Q: The target is a PilZ domain-containing protein from Terrihabitans: MDPADNKRRSPRMRTMKGASVILPGSASAFSCVMRNLSEHGALVELPSTIGIPGAVILQTQDGTLNRHCRVVWRTEVRLGLEFTD

The starting antibody Fv, numbered sequentially along each chain, is: VH: DVQLQESGPSLVKPSQTLSLTCSVTGDSVGNFAWSWIRKFPGNRLEYMGYVDDDGRSGYNPSLKSRISITRDTSKNQYYLDLNSVTTEDTATYYCANETLAYWGQGTLVTVSA VL: DIVLTQSPATLSVTPGNSVSLSCRASQSIEEDLHWYQQKSHESPRLLIKFANTLMSGIPSRFSGSGSGTDFTLSINSVETEDFGMYFCQQFSQFPPTFGGGTKLEIK

This is the structural model for those sequences.
């Protein structure tokens, strides 16, 4: 199975890092908490997912991560992100 | 490979609680969010809600007062409870993963006196 | 909630001919749309993710196009195993919602 076809192959590491979801082509940034991280993506939590587009940049406050992402699923307060860069 | 299997009663009386189990193999229930979806007669699909990797739940507002989704990580199962059912809750119930890419085979639940 | 409208409700086709199925969203969902096939007595099968990305193991006669509000599933040279229900599903806004479906049937 192709890993991009939702095959679950990468371990997720739980974390609680402060981060920002940045809207491409905009000065807009939304504070979030990165709840887990894998080789292929991350899970983030924010006060609301309303208005967050399908393509975003995830940037950790400690500067260790700066990745282009695609939203693969969402709840009211969480985004499942896949890295695209 | 991830597999999901629904189980529970096929017949429930009005006003009772509909209770279903989803058994998951190939992944840990505690590491992901997991969903329930139903399909009514006439082919309308409705997303019902989820339980996430922290054990918190979220629901379609249409069901919020009647629905509970929970999990048991030691059994690698998660559950649907739908309270105060009526005949309009007759549907095929599916469990699915967080991206709705993997679905169980579905179980028909009929609500009838 | 985002409403997805699928048309036509029923599509009759002779095997070997090509068809297109429509899904329209009540607001822009960018490319946050999946297509599913559901045959009788089976669970939905994810065919196409993100409007245009074919899932592994799905025949290349299936393709998806569109962005924003208008989306199309195309089946080139329909085969007998293709008959059944087709649903679109958005994940741009919680809760996810589904279209009412298109039934593909033999003419």
């Amino acid at each position: 199975m192709d890993p991009a076809d939702n095959k679950r192959r990468s371990p997720r590491m739980r974390t609680m890092k402060g981060a920002s979801v940045i809207l491409p082509g905009s000065a807009s940034a939304f504070s979030c908490v990165m709840r887990n991280l894998s080789e292929h993506g991350a899970l983030v939590e924010l006060p609301s997912t309303i208005g967050i587009p399908g393509a975003v940049i995830l940037q950790t406050q400690d500067g260790t991560l700066n990745r282009h992402c695609r939203v693969v699923w969402r709840t009211e307060v969480r985004l499942g992100l896949e890295f695209t860069d | 490979d991830v597999q999901l299997q629904e189980s529970g009663p096929s017949l429930v009386k009005p006003s009772q609680t509909l209770s279903l189990t989803c058994s998951v193999t190939g992944d840990s229930v505690g590491n992901f969010a997991w969903s329930w979806i139903r399909k009514f007669p006439g082919n309308r699909l409705e997303y019902m809600g989820y339980v996430d990797d922290d054990g918190r739940s979220g629901y379609n507002p249409s069901l919020k007062s009647r629905i509970s989704i929970t999990r048991d990580t030691s059994k690698n199962q998660y559950y649907l409870d739908l309270n105060s059912v009526t005949t309009e809750d007759t549907a095929t119930y599916y469990c699915a993963n967080e991206t709705l890419a993997y679905w169980g085979q579905g179980t028909l639940v009929t609500v009838s006196a | 909630d985002i409403v997805l409208t699928q048309s036509p409700a029923t599509l009759s086709v002779t095997p070997g001919n090509s068809v297109s199925l429509s899904c329209r969203a009540s607001q822009s969902i960018e490319e946050d749309l999946h297509w599913y096939q559901q045959k009788s007595h089976e669970s939905p099968r994810l065919l196409i993710k993100f409007a245009n990305t074919l899932m592994s193991g799905i025949p290349s006669r299936f393709s998806g196009s569109g962005s924003g509000t208008d989306f199309t599933l195309s089946i080139n040279s329909v085969e007998t195993e293709d008959f059944g229900m087709y649903f679109c599903q958005q994940f741009s806004q919680f809760p996810p919602t589904f279209g009412g479906g298109t039934k593909l049937e033999i003419k």

A: All structures and outcomes here are computed predictions, and none has been tested by experiment.

Q: The first trial is H:Arg56 to Tyr, in CDR-H2. What happens?

A: The variant is predicted to bind worse than its parent, the starting design. H:Arg56 forms a salt bridge with target Glu45, though it lies near the like charges of target Arg35 and Arg78. With tyrosine, the binder cannot be placed reliably, so the cause is uncertain: it may be the lost bridge or the bulky ring. The parent stays.

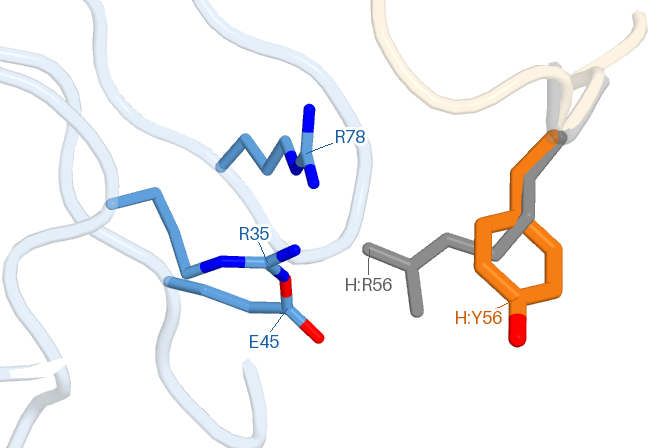
H:Arg56 to Tyr, overlaid on the parent's pose near target Arg35, Glu45 and Arg78, with the old side chain gray, the new one orange and target residues blue. In every panel, a dashed line is a polar contact in that particular model; a bond that most other predictions lack is treated as absent in the text.

Q: What about H:Asn31 to Asp, in CDR-H1?

A: This substitution is predicted to improve binding, and the variant becomes the parent. Both side chains only graze target Arg12, and H:Tyr102 loses its contact with target Met1, so the contacts do not explain the gain. Longer-range attraction to this arginine-rich surface is one possibility.

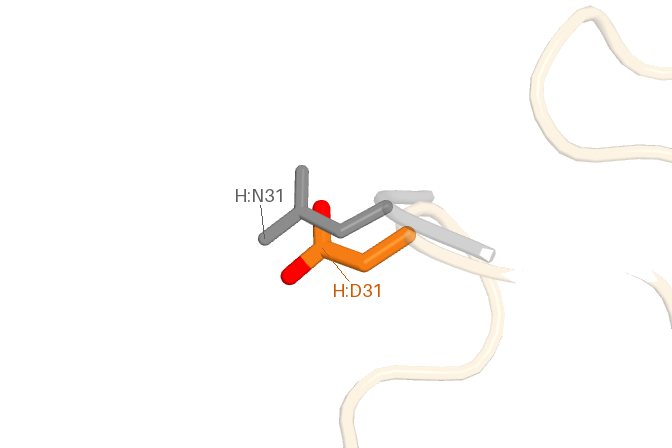
H:Asn31 to Asp, with no target residue near enough to draw.

Q: And H:Glu98 to Pro, in CDR-H3?

A: The result is expected to be a stronger binder and is carried forward. Proline gives up the glutamate's salt bridge to target Arg12 and hydrogen bond to target Trp73, but still rests against the tryptophan. H:Asp27 and H:Asp31 now pair with Arg12, and H:Phe32 reaches target Asn36, while the bridges from H:Asp53 to target Arg14 and H:Arg56 to target Glu45 disappear. Proline's rigid ring may hold the loop in a shape that suits Trp73.

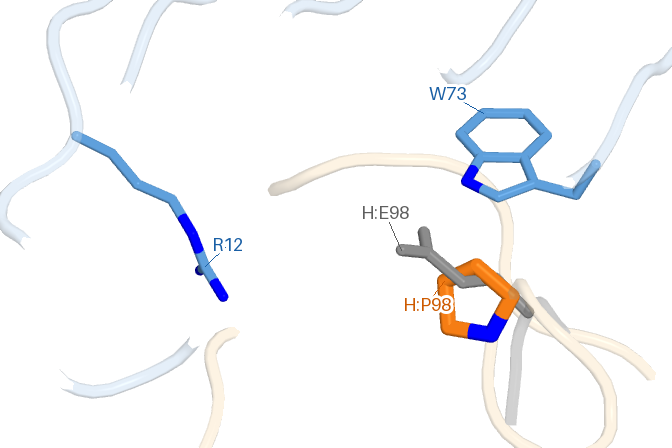
H:Glu98 to Pro, with target Arg12 and Trp73.

Q: How does H:Asp31 to Tyr fare?

A: It is computed to be strongly unfavorable, so aspartate stays. In the current parent, H:Asp31 forms salt bridges with target Arg12 and Arg14. Tyrosine lies against both, as well as target Asn36, and the backbone of H:Gly30 gains a hydrogen bond to Arg14. These contacts apparently cannot replace the negative charge, which fits aspartate also outdoing asparagine here.

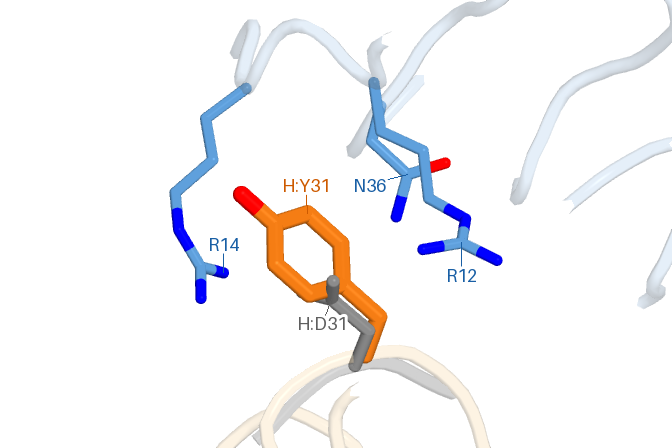
H:Asp31 to Tyr, with target Arg12, Arg14 and Asn36.

Q: Next door, what does H:Phe32 to Asp do?

A: Predicted binding is about the same, and the parent is retained. The phenylalanine nestles among target Arg12, Asn36, Leu43 and Trp73. Aspartate keeps the Trp73 contact and forms a salt bridge with Arg12, but H:Asp27 and H:Asp31 lose theirs to that arginine. The new charge seems mainly to replace existing pairings.

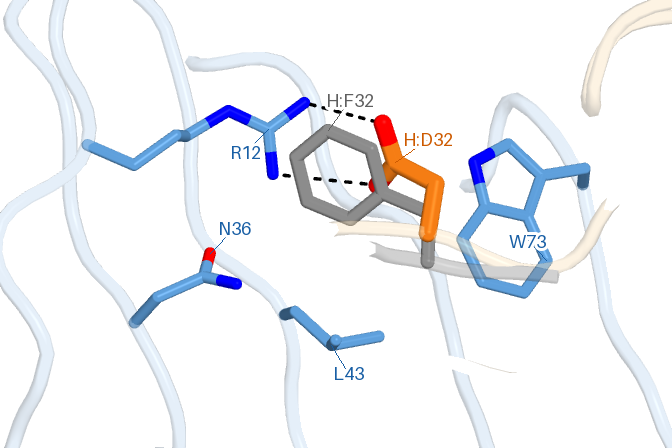
H:Phe32 to Asp, with target Arg12, Asn36, Leu43 and Trp73.

Q: On the light chain, what follows from L:Ser92 to Arg, in CDR-L3?

A: The substitution is computed to be neutral and is not adopted. The hydrogen bond to target Arg74 comes from the backbone, so it survives. The new arginine touches target Pro53, which L:Glu30 releases. It also brings a like charge near Arg74, perhaps offset by a new salt bridge between Arg74 and L:Asp32.

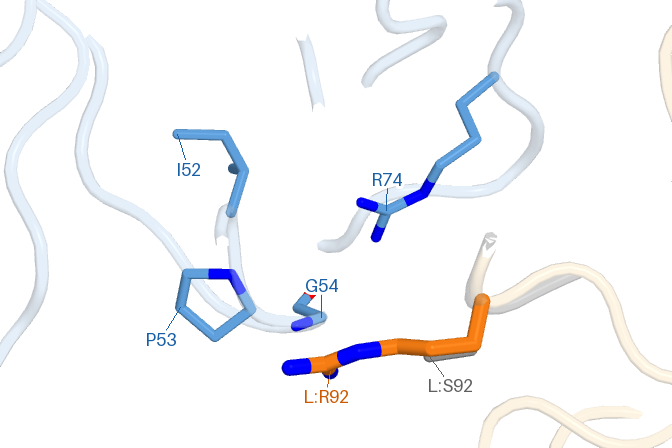
L:Ser92 to Arg, with target Ile52, Pro53, Gly54 and Arg74.

Q: What about H:Gly26 to Arg, in CDR-H1?

A: The variant is predicted to bind about as well as the parent, which stays. Neither residue makes a lasting contact with the target, which probably explains why a large, positive side chain is tolerated.

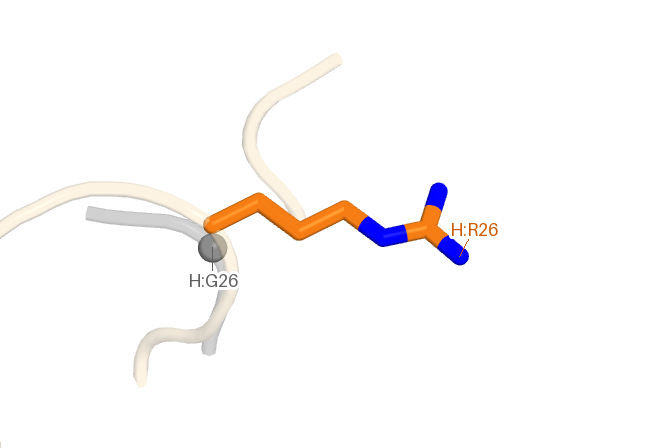
H:Gly26 to Arg, with no target residue close enough to show.

Q: And H:Phe32 to Gly?

A: No real change in binding is predicted, and phenylalanine remains. Glycine loses the ring's contacts with target Arg12 and Asn36 and only brushes Leu43 and Trp73. Meanwhile, H:Asp31 settles against Arg12 and H:Arg56 against target Val77. Together with the aspartate result, this suggests the ring is dispensable despite its close contacts.

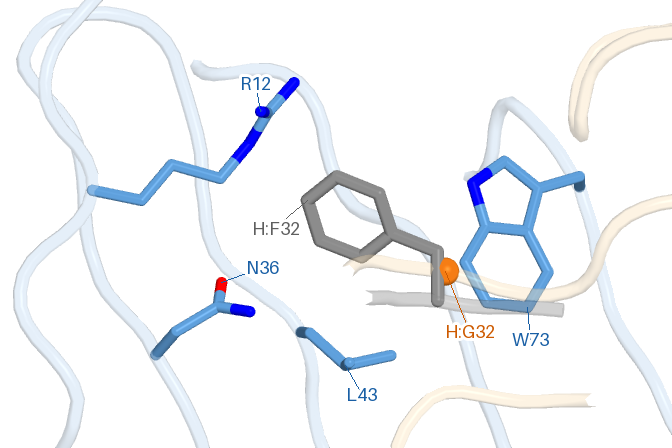
H:Phe32 to Gly, with target Arg12, Asn36, Leu43 and Trp73.

Q: What comes of L:Phe94 to Thr, in CDR-L3?

A: It is predicted to impair binding and is dropped. The phenylalanine lies against target Thr75 and Glu76. Threonine touches both, reaches target Arg74 and hydrogen-bonds to Glu76, but H:Tyr50 loses its packing against Glu76 and L:Glu30 leaves target Pro53. A broad, nonpolar ring may support this target loop better than a small, polar group.

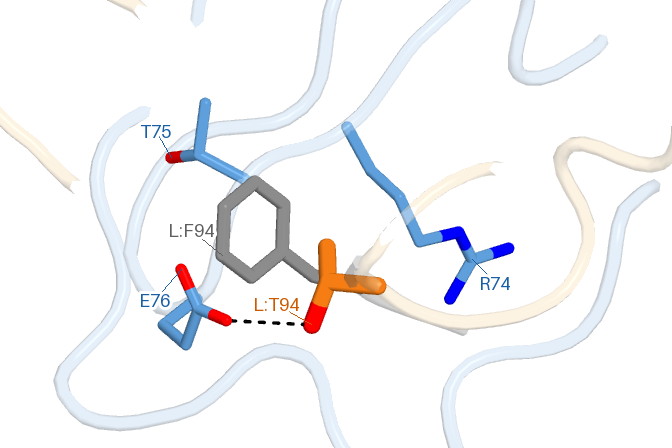
L:Phe94 to Thr, with target Arg74, Thr75 and Glu76.

Q: How about H:Asp52 to Glu, in CDR-H2?

A: A much weaker binder is expected, so the parent stands. H:Asp52 forms a salt bridge with target Arg78, whereas the glutamate variant has no reliable binding position from which to read contacts. Since the charge is unchanged, the likely problem is that the longer side chain does not fit.

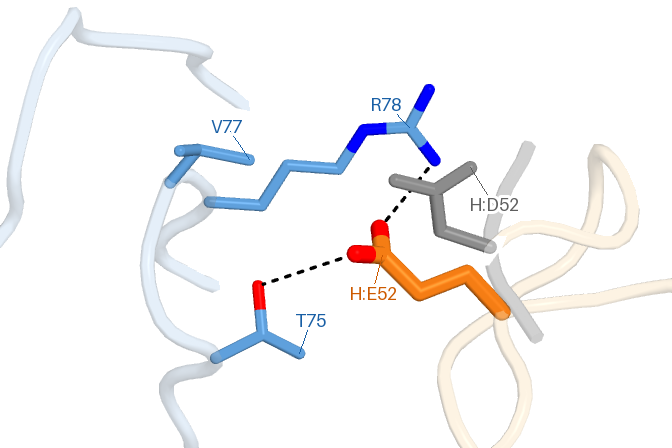
H:Asp52 to Glu, with target Thr75, Val77 and Arg78.

Q: What does H:Arg56 to Asn do?

A: Predicted binding is essentially unchanged, and arginine is kept. In this parent, H:Arg56 no longer pairs with target Glu45 and merely sits near the like charge of target Arg78. Asparagine makes no persistent contact. There seems to be little left to lose here, and removing the possible repulsion brings no evident gain.

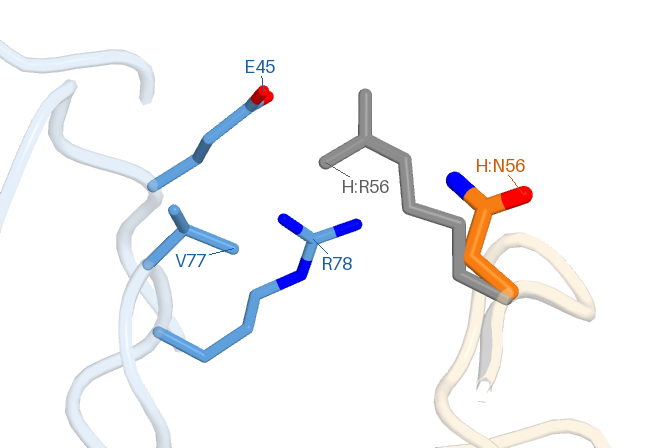
H:Arg56 to Asn, with target Glu45, Val77 and Arg78.

Q: In CDR-L2, what happens with L:Phe50 to Trp?

A: The substitution is predicted to destabilize the complex severely and is rejected. Like phenylalanine, tryptophan lies against target Arg70 and Val72, and it adds a hydrogen bond to the backbone of target Val71. Those contacts do not explain the loss, though the larger ring may be hard to accommodate.

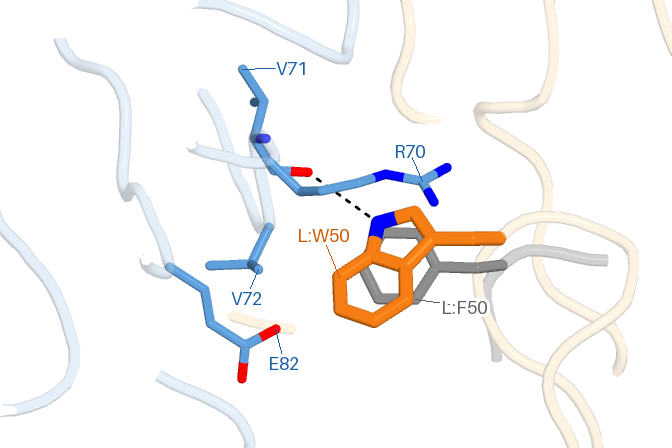
L:Phe50 to Trp, with target Arg70, Val71, Val72 and Glu82.

Q: And L:Phe50 to Glu?

A: This variant is predicted to bind far worse, leaving the parent in place. Glutamate forms a salt bridge with target Arg70, but loses the contact with Val72 and approaches the negative charge of target Glu82. Nonpolar contact with the valine probably matters more than pairing with the arginine.

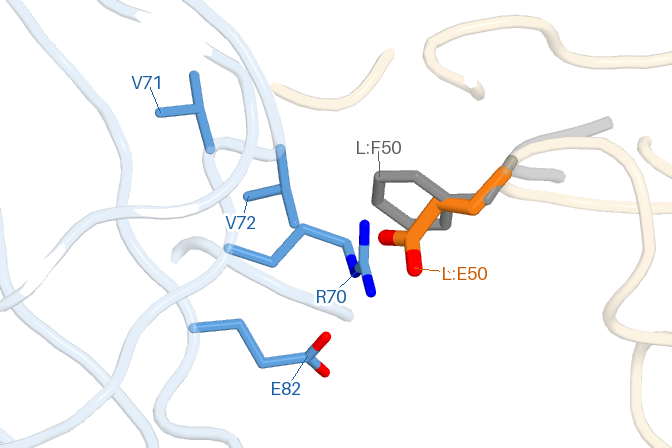
L:Phe50 to Glu, with target Arg70, Val71, Val72 and Glu82.

Q: What about L:Phe50 to Tyr?

A: It is computed to be unfavorable, though less so than tryptophan or glutamate, and phenylalanine stays. Tyrosine preserves the contacts with target Arg70 and Val72, but the backbone hydrogen bond from L:Phe91 to target Arg74 is lost. Taken together, these variants suggest a site suited to a nonpolar ring of phenylalanine's size.

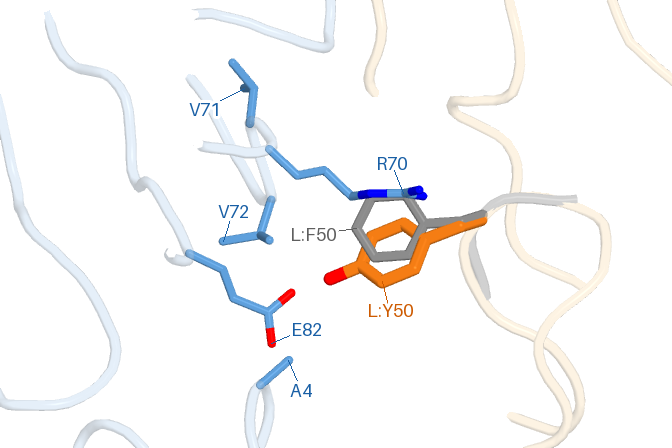
L:Phe50 to Tyr, with target Ala4, Arg70, Val71, Val72 and Glu82.

Q: How does H:Tyr50 to Val, in CDR-H2, turn out?

A: It is predicted to impair binding greatly and is discarded. The tyrosine rests against target Thr75 and Glu76 and hydrogen-bonds to the latter, while valine scarcely reaches Thr75. The binder shifts: H:Asp53 pairs with target Arg12, but the bridges from H:Asp27 to Arg12 and H:Asp31 to target Arg14 break. Tyrosine's reach and hydroxyl appear to help anchor the binder.

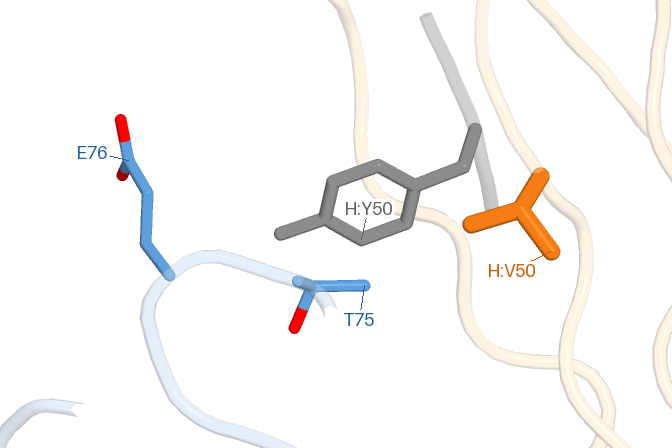
H:Tyr50 to Val, with target Thr75 and Glu76.

Q: What is the effect of H:Pro98 to Ser?

A: The complex is predicted to be strongly destabilized, so proline remains. Serine keeps the contact with target Trp73 and adds a hydrogen bond to it, yet the binder moves. H:Asp27 loses its bridge to target Arg12, H:Phe32 leaves target Asn36 and Leu43, and H:Asp54 nears the like charge of target Glu45. Glutamate and serine both hydrogen-bond to Trp73 and both trail proline, suggesting that loop shape matters more than that bond.

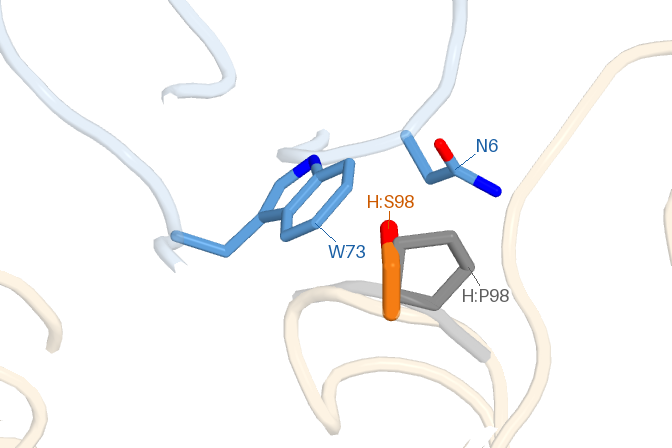
H:Pro98 to Ser, with target Asn6 and Trp73.

Q: And L:Phe94 to Glu?

A: The variant is expected to be a far weaker binder and is not kept. It cannot be positioned with confidence, so its contacts are unknown. Glutamate removes the ring that lies against target Thr75 and Glu76, and might also repel Glu76, which would fit a larger loss than with threonine.

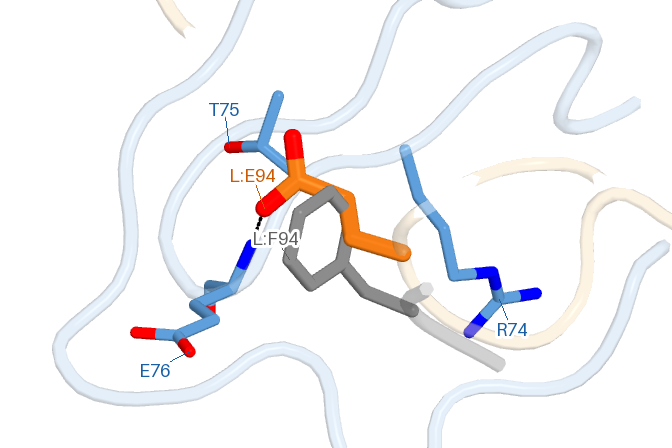
L:Phe94 to Glu, with target Arg74, Thr75 and Glu76.

Q: What about L:Asp32 to Gln, in CDR-L1?

A: This substitution is predicted to improve binding and is carried forward. The aspartate makes only glancing contact with target Gly54 and Arg74. Glutamine sits against Gly54 and hydrogen-bonds to Arg74, although L:Lys49 now lies near the like charge of target Arg70. The extra length probably lets a neutral amide engage residues that the shorter acid hardly reaches.

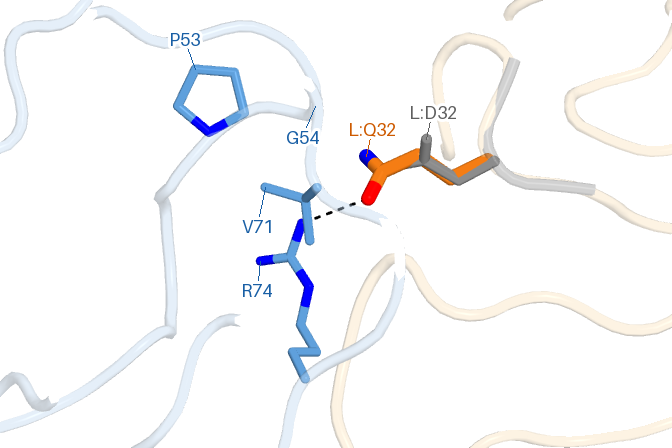
L:Asp32 to Gln, with target Pro53, Gly54, Val71 and Arg74.

Q: Which design is best overall?

A: It combines H:Asn31 to Asp, H:Glu98 to Pro and L:Asp32 to Gln. It is predicted to bind far better than the starting design, with a confidently modelled interface.

Its sequence is: VH: DVQLQESGPSLVKPSQTLSLTCSVTGDSVGDFAWSWIRKFPGNRLEYMGYVDDDGRSGYNPSLKSRISITRDTSKNQYYLDLNSVTTEDTATYYCANPTLAYWGQGTLVTVSA VL: DIVLTQSPATLSVTPGNSVSLSCRASQSIEEQLHWYQQKSHESPRLLIKFANTLMSGIPSRFSGSGSGTDFTLSINSVETEDFGMYFCQQFSQFPPTFGGGTKLEIK

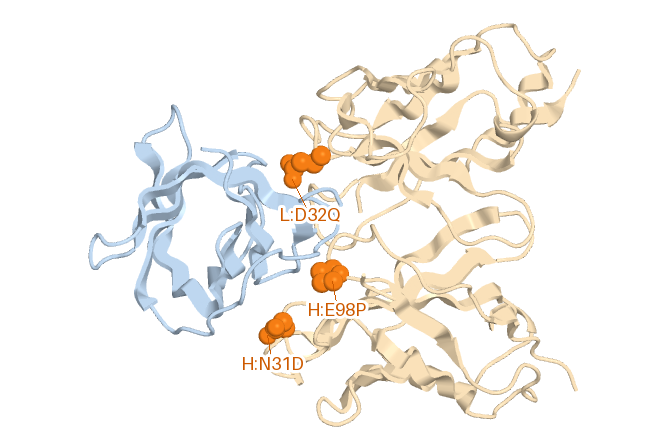
The whole final complex, with the target pale blue, the binder pale orange and the side chains that differ from the start as orange spheres.

Q: What does this target want from a binder?

A: The predictions favor well-placed aspartates facing its arginines: H:Asp31 at target Arg12 and Arg14, and H:Asp52 at target Arg78. H:Asp27, H:Asp53 and H:Asp54 also form salt bridges, though no trial varies them.

Along the target's stretch from Arg70 to Glu76, they favor close fit: a plain phenyl ring from L:Phe50 against Arg70 and Val72, the rigid H:Pro98 against Trp73, and the amide of L:Gln32 reaching Arg74. Thr75 and Glu76 are best met by the rings of L:Phe94 and H:Tyr50, the latter with its hydrogen bond.

H:Gly26, H:Phe32 and L:Ser92 tolerate the substitutions tried, and H:Arg56 accepts asparagine in a later parent, though not tyrosine in the starting design. The predictions argue against removing the charge of H:Asp31, lengthening H:Asp52, enlarging or charging L:Phe50, shrinking H:Tyr50, and making L:Phe94 or H:Pro98 polar. An added hydrogen bond or salt bridge is not enough when it comes at the cost of fit.